# Designing a minibinder for a Streptomyces putative peptidoglycan binding protein

This site on a putative peptidoglycan binding protein from Streptomyces posed a problem of mixed chemistry. Aromatic and aliphatic side chains lay beside histidine, arginine and asparagine, so a binder had to cover greasy surface while accommodating polar groups that would otherwise face water.

Target sequence: MSAVDVRRVSVALSAAALMAGSLLGATAAQAKPGVANIGTGSGNKAGIKCVQRAFNAYAGTRLAVDGVYGKNTKDAVVNFQRFWHLPVDGTVGPNTGGTIEFMVARNNGGKDVWRTNGCWAVVPTKK

Starting three-helix binder: QPNKMTKEELERFAETFRKWLAEQPKKPKTKEELKEAIREKFKQFFNLSEKEIEQFVKYLEKQ

Here is the predicted structure of the unmutated complex.
């Protein structure tokens, strides 16, 4: 196909990008209720370690895997949020957690490693 | 299926790529420039195959 097709992709995406996201509002039917957002002051050591390990494995960070939501972990979350055009709030809510789950699955042949390694149960992941 | 993106992957990659591309001062003008922009955007987190890049380009063209 021609350069015209590429140009329409560039121009049309600027105008329509927000409309495509509306189809993704459905919640996961088996998402664990009550998993609180992870951020500064969170006592959720297991969830924090999940985030730290995933970022070290696939996002190029070198975080201490200590289960402490410190400045380095928060900065890594902010960078991740910016890359994926998520709300840049420095906390791991369902949108950010679901995107981490996606990153992990993508880097593991599409397998949902987040569920099998226990991280789904301790990190907010509803869509 | 190796070297093939799922519908969810295509949707997530496309949403992110469209937003990123809108912020770029220069837009790709050829298919090869588009492929290179895709490689550049996603290289931090992923190693996309040529087949996946071709599939993604076709997906973007349909939108």
């Amino acid at each position: 196909m021609s350069a015209v097709d590429v140009r329409r992709v560039s121009v049309a995406l600027s105008a329509a990008a927000l409309m495509a996201g509306s189809l993704l509002g459905a919640t996961a039917a088996q998402a664990k209720p009550g998993v609180a957002n992870i951020g500064t002051g969170s006592g959720n050591k297991a969830g924090i370690k999940c985030v730290q390990r995933a970022f070290n494995a696939y996002a190029g960070t070198r975080l201490a895997v200590d289960g402490v939501y410190g400045k380095n972990t928060k900065d890594a979350v902010v960078n991740f949020q910016r890359f994926w055009h998520l709300p840049v709030d420095g906390t791991v809510g369902p949108n950010t957690g679901g995107t981490i789950e996606f990153m992990v699955a993508r880097n593991n042949g599409g397998k949902d490693v987040w569920r099998t390694n226990g991280c789904w149960a301790v990190v907010p992941t509803k869509k | 299926q190796p070297n093939k993106m799922t519908k969810e992957e295509l949707e997530r990659f496309a949403e992110t790529f469209r937003k990123w591309l809108a912020e770029q001062p220069k837009k790709p003008k050829t298919k090869e420039e588009l492929k290179e922009a895709i490689r550049e955007k996603f290289k931090q987190f992923f190693n996309l195959s040529e087949k996946e890049i071709e599939q993604f380009v076709k997906y973007l063209e349909k939108q």

All structures and binding outcomes here were computed predictions, with no affinity measurements behind them. Each mutant was made from and compared with the reference, the best binder up to that point, and its mutations were carried forward only if it became the new reference.

1. Binder Lys41 to Phe in helix 2 was paired with Glu61 to Lys in helix 3. Lys41 had lain against target Phe83 and hydrogen-bonded to its backbone, while Glu61 sat near the like-charged target Asp5. The pair was predicted to impair binding severely. No reliable pose emerged, but phenylalanine's side chain cannot supply lysine's hydrogen bond, which may have outweighed any relief of repulsion.

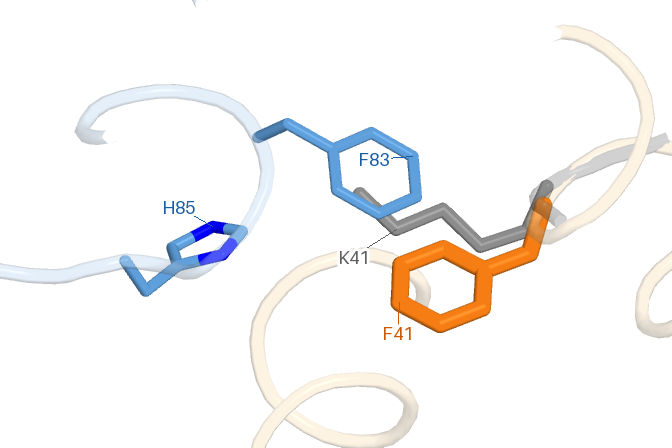
Binder Lys41 to Phe is laid onto the reference pose near target Phe83 and His85, with the old side chain gray, the new one orange and target residues blue. Throughout, dashed lines are the polar contacts of just the one model drawn; the text counts only contacts that most of the models share.

2. Thr30 to Trp changed a loop residue that grazed target Val6, and Phe42 to Gln changed a helix 2 residue resting on target Phe83. This mutant was predicted to impair binding and could not be placed with confidence. Lost aromatic packing was a plausible cause, though the bulky tryptophan could also have contributed.

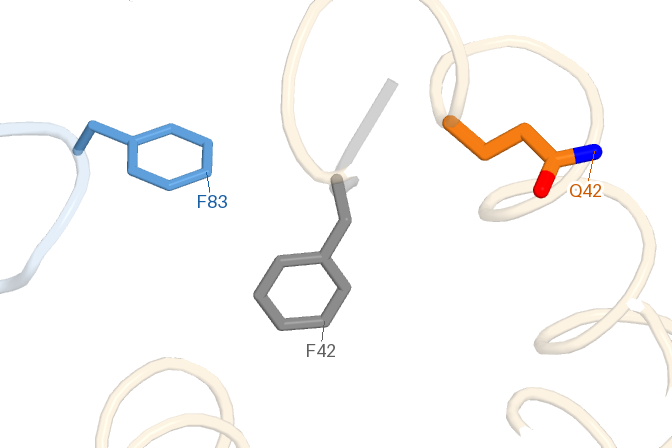
Binder Phe42 to Gln is overlaid on the reference pose beside target Phe83.

3. Lys41 to Phe, at the contact with target Phe83, came with Phe46 to Pro. From the loop after helix 2, Phe46 had touched target Trp84, Met103, Arg106 and Asn107. Predicted binding was greatly impaired. The pose was uncertain, perhaps because a hydrogen bond and a broad packing surface were removed together.

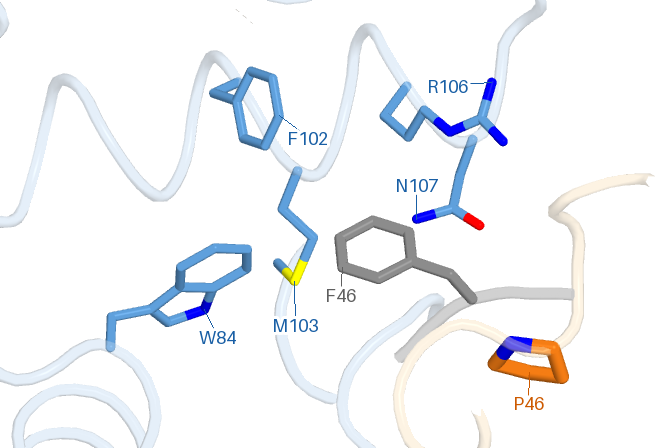
Binder Phe46 to Pro is laid onto the reference pose among target Trp84, Phe102, Met103, Arg106 and Asn107.

4. Phe45 to Ile and Phe46 to Val replaced adjacent rings. Phe45, ending helix 2, had contacted target Ala59, Phe80, Phe83 and Met103, beside the patch under Phe46. Predicted binding was essentially unchanged. In a shifted pose, Ile45 met target Phe83, Trp84 and Met103, Val46 retained target Trp84 and Arg106, and the backbone of binder Asn47 hydrogen-bonded to that arginine. These adjustments may have compensated for the smaller side chains.

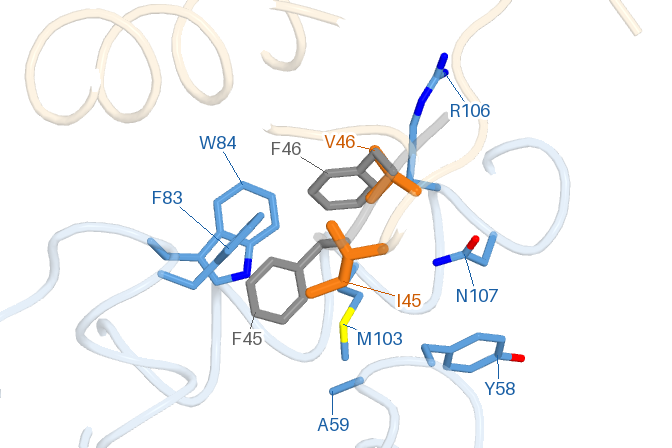
Binder Phe45 to Ile and Phe46 to Val are shown with target Ala59, Phe83, Trp84, Met103 and Arg106.

5. Lys41 to Phe was combined with Phe46 to Gly, altering the contacts with target Phe83 and the patch around target Trp84. The combination was predicted to impair binding, and no dependable pose was found. Glycine offers no side chain for packing and may have loosened the loop, but its effect was not isolated.

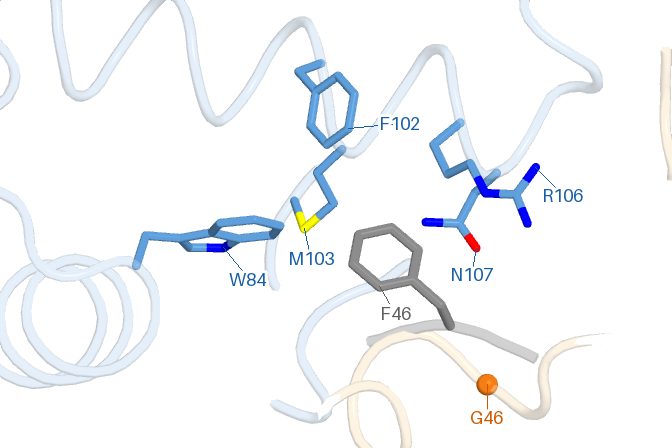
Binder Phe46 to Gly is overlaid on the reference pose near target Trp84, Met103, Arg106 and Asn107.

6. Lys19 to Leu changed a helix 1 residue lying against target His85. This mutation was predicted to improve binding, and the mutant became the reference. Leu19 kept the contact, while binder Thr16 gained hydrogen bonds to target His85 and the backbone of target Phe83. A compact, uncharged neighbor probably helped the threonine settle against its partners.

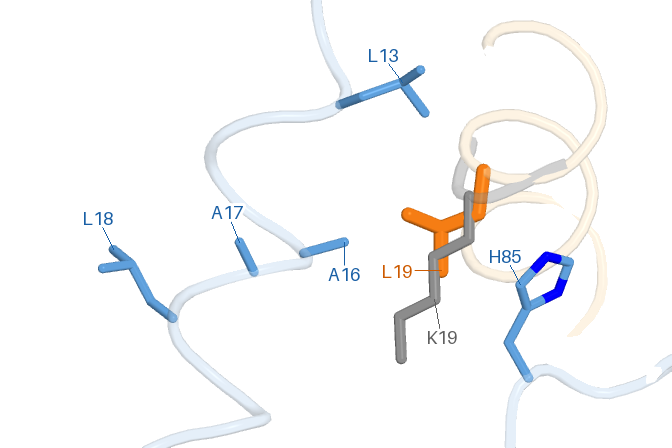
Binder Lys19 to Leu is shown with target Leu13, Ala16, Ala17, Leu18 and His85.

7. Thr16 to Val exchanged a hydroxyl for a methyl in helix 1. Besides making those hydrogen bonds, Thr16 had rested on target Trp84. The exchange was predicted to impair binding. Val16 touched target Trp84 and His85 without hydrogen bonding, and binder Glu23 also lost its bond to the histidine. Because valine and threonine have similar shapes, the hydroxyl was the likely difference.

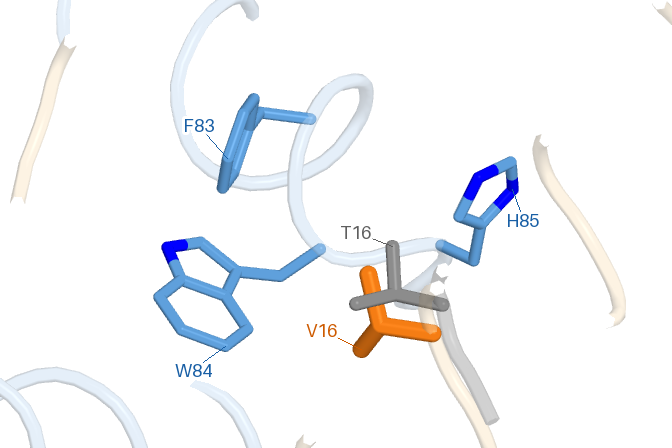
Binder Thr16 to Val appears beside target Phe83, Trp84 and His85.

8. Lys31 to Glu and Phe45 to Leu both lay in helix 2. Lys31 had only brushed target Ser2 and Val6, whereas Phe45 sat against target Ala59, Phe80, Phe83 and Met103. Predicted binding improved, making this the reference. Glu31 touched target Val4, and Leu45 traded target Phe80 for Trp84 while keeping its backbone hydrogen bond to target Asn107. Leucine may have fitted this hydrophobic patch better, although either mutation could have been responsible.

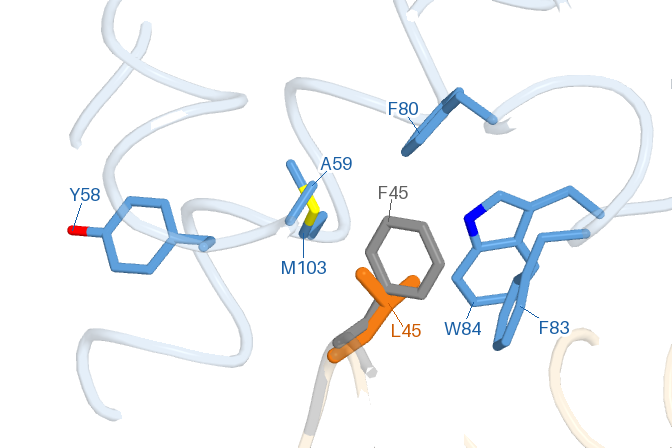
Binder Phe45 to Leu is shown among target Tyr58, Ala59, Phe80, Phe83, Trp84 and Met103.

9. Arg18 to Ile in helix 1 accompanied Glu61 to Leu. Arg18 had leaned on target Leu13, and Glu61 by now touched target Val4 and made a backbone hydrogen bond to target Arg8. Together they were predicted to improve binding, and both entered the reference. Ile18 stayed on target Leu13 and Leu61 met target Met1. Matching nonpolar partners plausibly helped, even though binder Arg12 now approached the like-charged target Lys126.

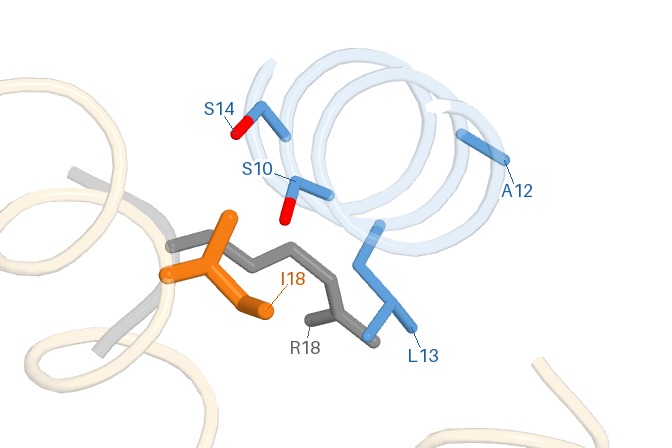
Binder Arg18 to Ile appears with target Ser10, Ala12, Leu13 and Ser14.

10. Glu9 to Trp and Ile18 to Tyr put large rings on helix 1. Glu9 had touched target Phe102 and formed a salt bridge with target Arg106, while Ile18 met target Leu13. A large impairment of binding was predicted, with no trustworthy pose. Losing the salt bridge or crowding the interface could have explained it.

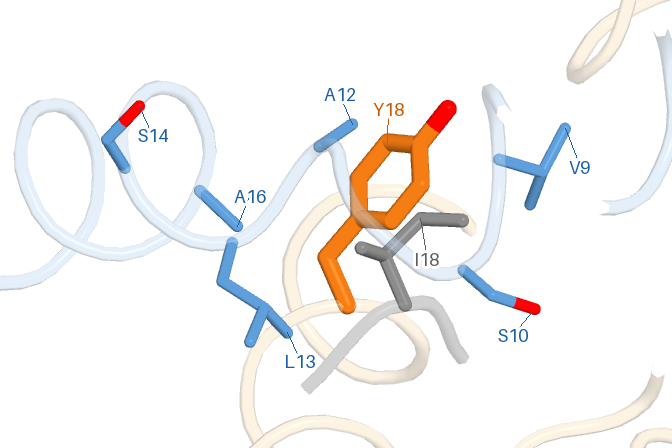
Binder Ile18 to Tyr is shown near target Val9, Ser10, Ala12 and Leu13.

11. Thr16 to Val, at the hydrogen bonds to target Phe83 and His85, was joined by Ile18 to Arg, opposite target Leu13. This mutant was predicted to impair binding sharply. Val16 kept only target Trp84, and Arg18 still met target Leu13. Binder Glu23 lost its bond to target His85, and binder Phe46 left target Asn107. The steeper fall than in mutant 7 suggested that Ile18 mattered, although the references differed.

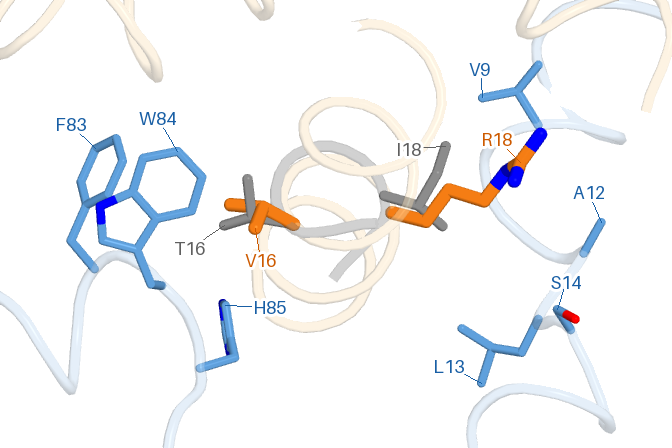
Binder Ile18 to Arg and Thr16 to Val are shown with target Leu13, Phe83, Trp84 and His85.

12. Lys41 to Phe and Phe46 to Gly recurred in the current reference, where Lys41 still bonded to target Phe83 and Phe46 covered the patch around target Trp84. Here the pair was predicted to impair binding greatly. Again no pose was reliable, suggesting that the intervening gains could not make up for these losses.

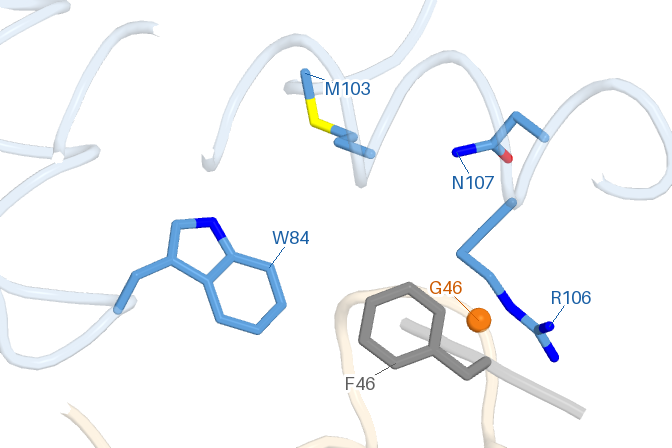
Binder Phe46 to Gly appears with target Trp84, Met103, Arg106 and Asn107.

13. Glu23 to Lys reversed a helix 1 charge, and Leu61 to Glu restored a starting residue. Glu23 had hydrogen-bonded to target His85, and Leu61 had touched target Met1. Predicted binding was severely impaired. Lys23 scarcely reached the histidine, Glu61 met target Val4, and binder Thr16 lost its hydrogen bonds. Disruption around target His85 was a likely cause, though the two mutations were not separated.

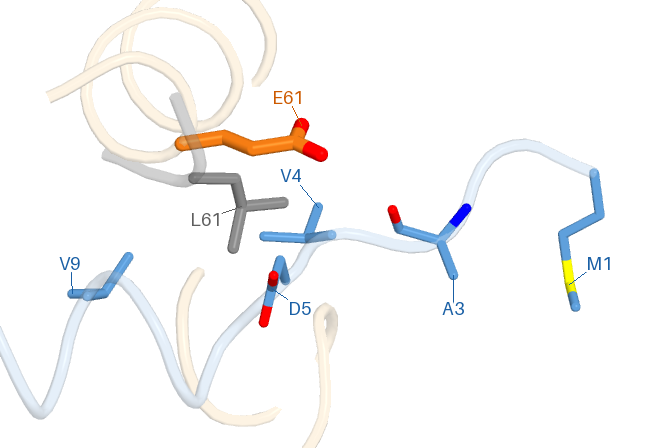
Binder Leu61 to Glu is shown near target Met1, Ala3, Val4, Asp5 and Val9.

14. Thr16 to Asn and Trp20 to Ser lay one helical turn apart. Thr16 had bonded to target Phe83 and His85, while Trp20 only skimmed the histidine. The mutations were predicted to impair binding markedly and left the pose unresolved. Asparagine may have lacked threonine's geometry, or removing tryptophan may have unsettled the binder's own fold.

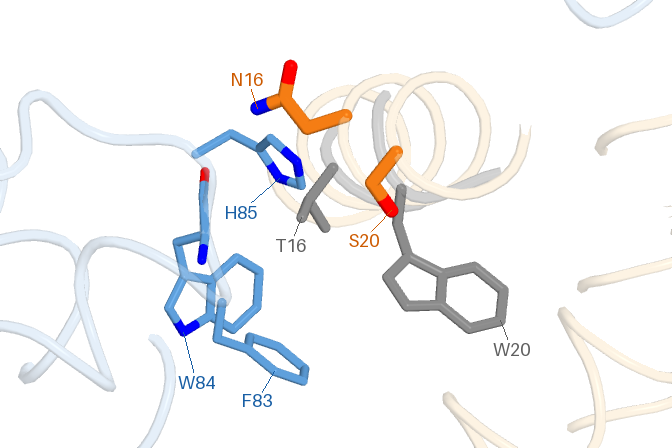
Binder Thr16 to Asn and Trp20 to Ser are laid onto the reference pose beside target Phe83, Trp84 and His85.

15. Glu9 to Asn changed the salt-bridge partner of target Arg106, and Glu31 to Lys changed a residue that now only grazed target Met1. Binding was predicted to be strongly impaired. Asn9 kept target Phe102 but lost the arginine, Lys31 made no steady contact, and binder Glu8 slipped off target Phe102. As in mutant 10, the missing salt bridge was a reasonable suspect.

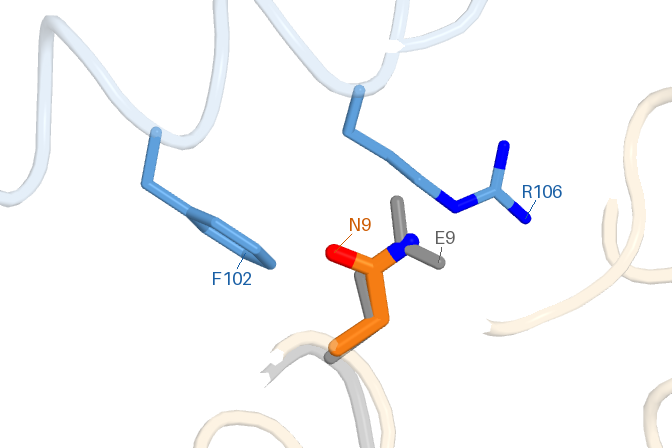
Binder Glu9 to Asn appears beside target Phe102 and Arg106.

16. Thr16 to Pro alone replaced the residue spanning target Phe83, Trp84 and His85. It was predicted to impair binding severely. Pro16 retained only target Trp84, and binder Glu8 lost target Phe102. Proline lacks the hydroxyl and also tends to distort helices, which probably added to the cost.

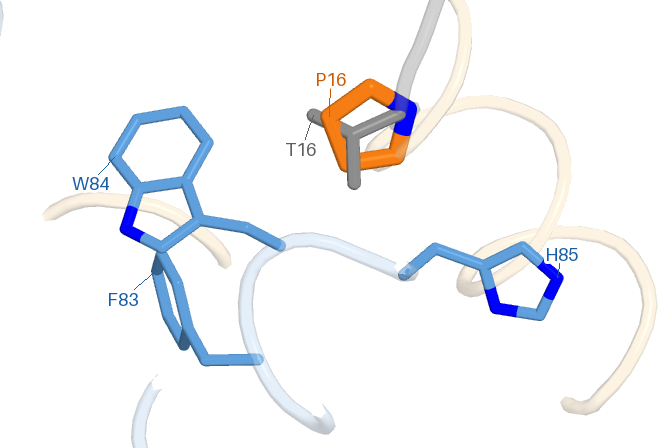
Binder Thr16 to Pro is shown against target Phe83, Trp84 and His85.

17. Thr16 to Glu and Phe46 to Ala changed two residues that both touched target Trp84. The prediction was for greatly impaired binding, without a credible pose. A longer, charged side chain may have fitted poorly in threonine's place, while alanine could cover little of the surface that phenylalanine had.

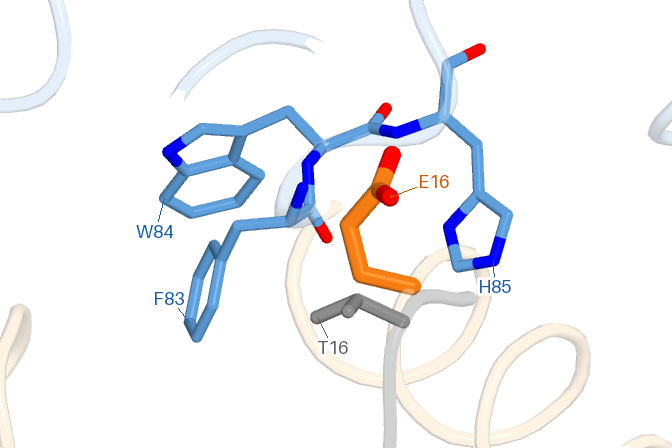
Binder Thr16 to Glu appears with target Phe83, Trp84 and His85.

18. Leu19 to Lys, beside target His85, was paired with Leu45 to Tyr, where leucine had met target Ala59, Phe83, Trp84 and Met103. The pair was predicted to impair binding heavily. Tyr45 exchanged target Trp84 for Phe80. Lys19 still touched the histidine, but binder Thr16 lost its hydrogen bonds. This mirrored mutant 6 and supported an indirect role for Leu19, though tyrosine may have added to the loss.

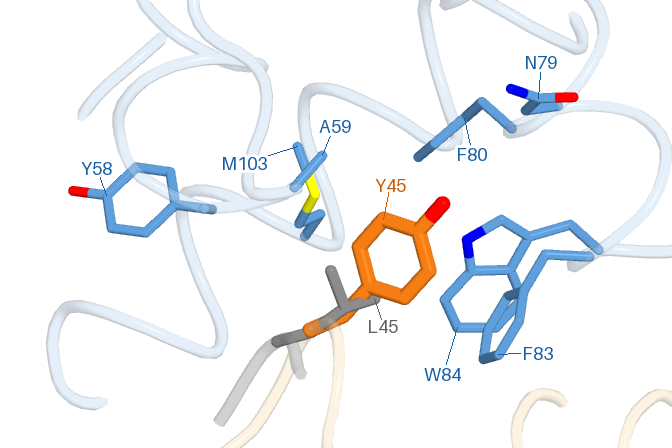
Binder Leu45 to Tyr is shown among target Ala59, Phe80, Phe83, Trp84 and Met103.

The best design overall was mutant 9, which was predicted to bind far better than the start. It carried Arg18 to Ile, Lys19 to Leu, Lys31 to Glu, Phe45 to Leu and Glu61 to Leu, and its interface was modelled with confidence.

Final sequence: QPNKMTKEELERFAETFILWLAEQPKKPKTEEELKEAIREKFKQLFNLSEKEIEQFVKYLLKQ

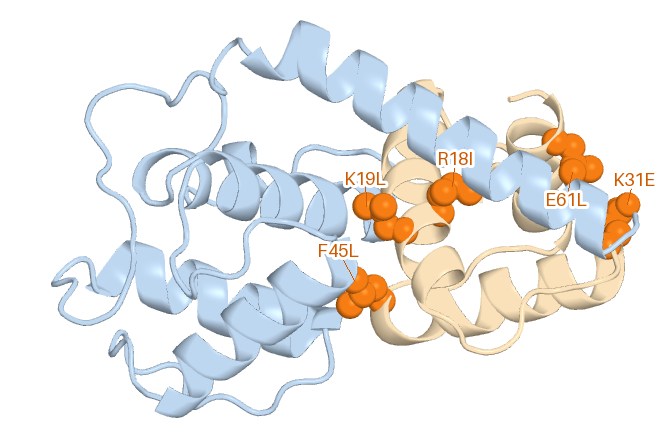
The whole final complex is shown with the target pale blue, the binder pale orange and the side chains that differ from the start as orange spheres.

The predictions favored precise hydrogen bonding at target Phe83, Trp84 and His85, surrounded by hydrophobic packing. The clearest evidence, from single mutations, supported threonine at binder position 16 and leucine at 19. Paired mutations suggested keeping binder Glu23 for target His85, binder Lys41 and Phe42 for target Phe83, and binder Glu9 for target Arg106. Binder Phe13, on target Trp84 and Phe102, and binder Glu52, paired with target Arg106, also belonged to the interface but were never varied.

With the same caution about pairs, the predictions favored aliphatic side chains at binder positions 18, 45 and 61, with glutamate at 31 and phenylalanine at 46, where valine was tolerated alongside Ile45. They argued against replacing binder Thr16, removing the charged partners of the target's polar groups, or reducing binder position 46 to glycine, alanine or proline.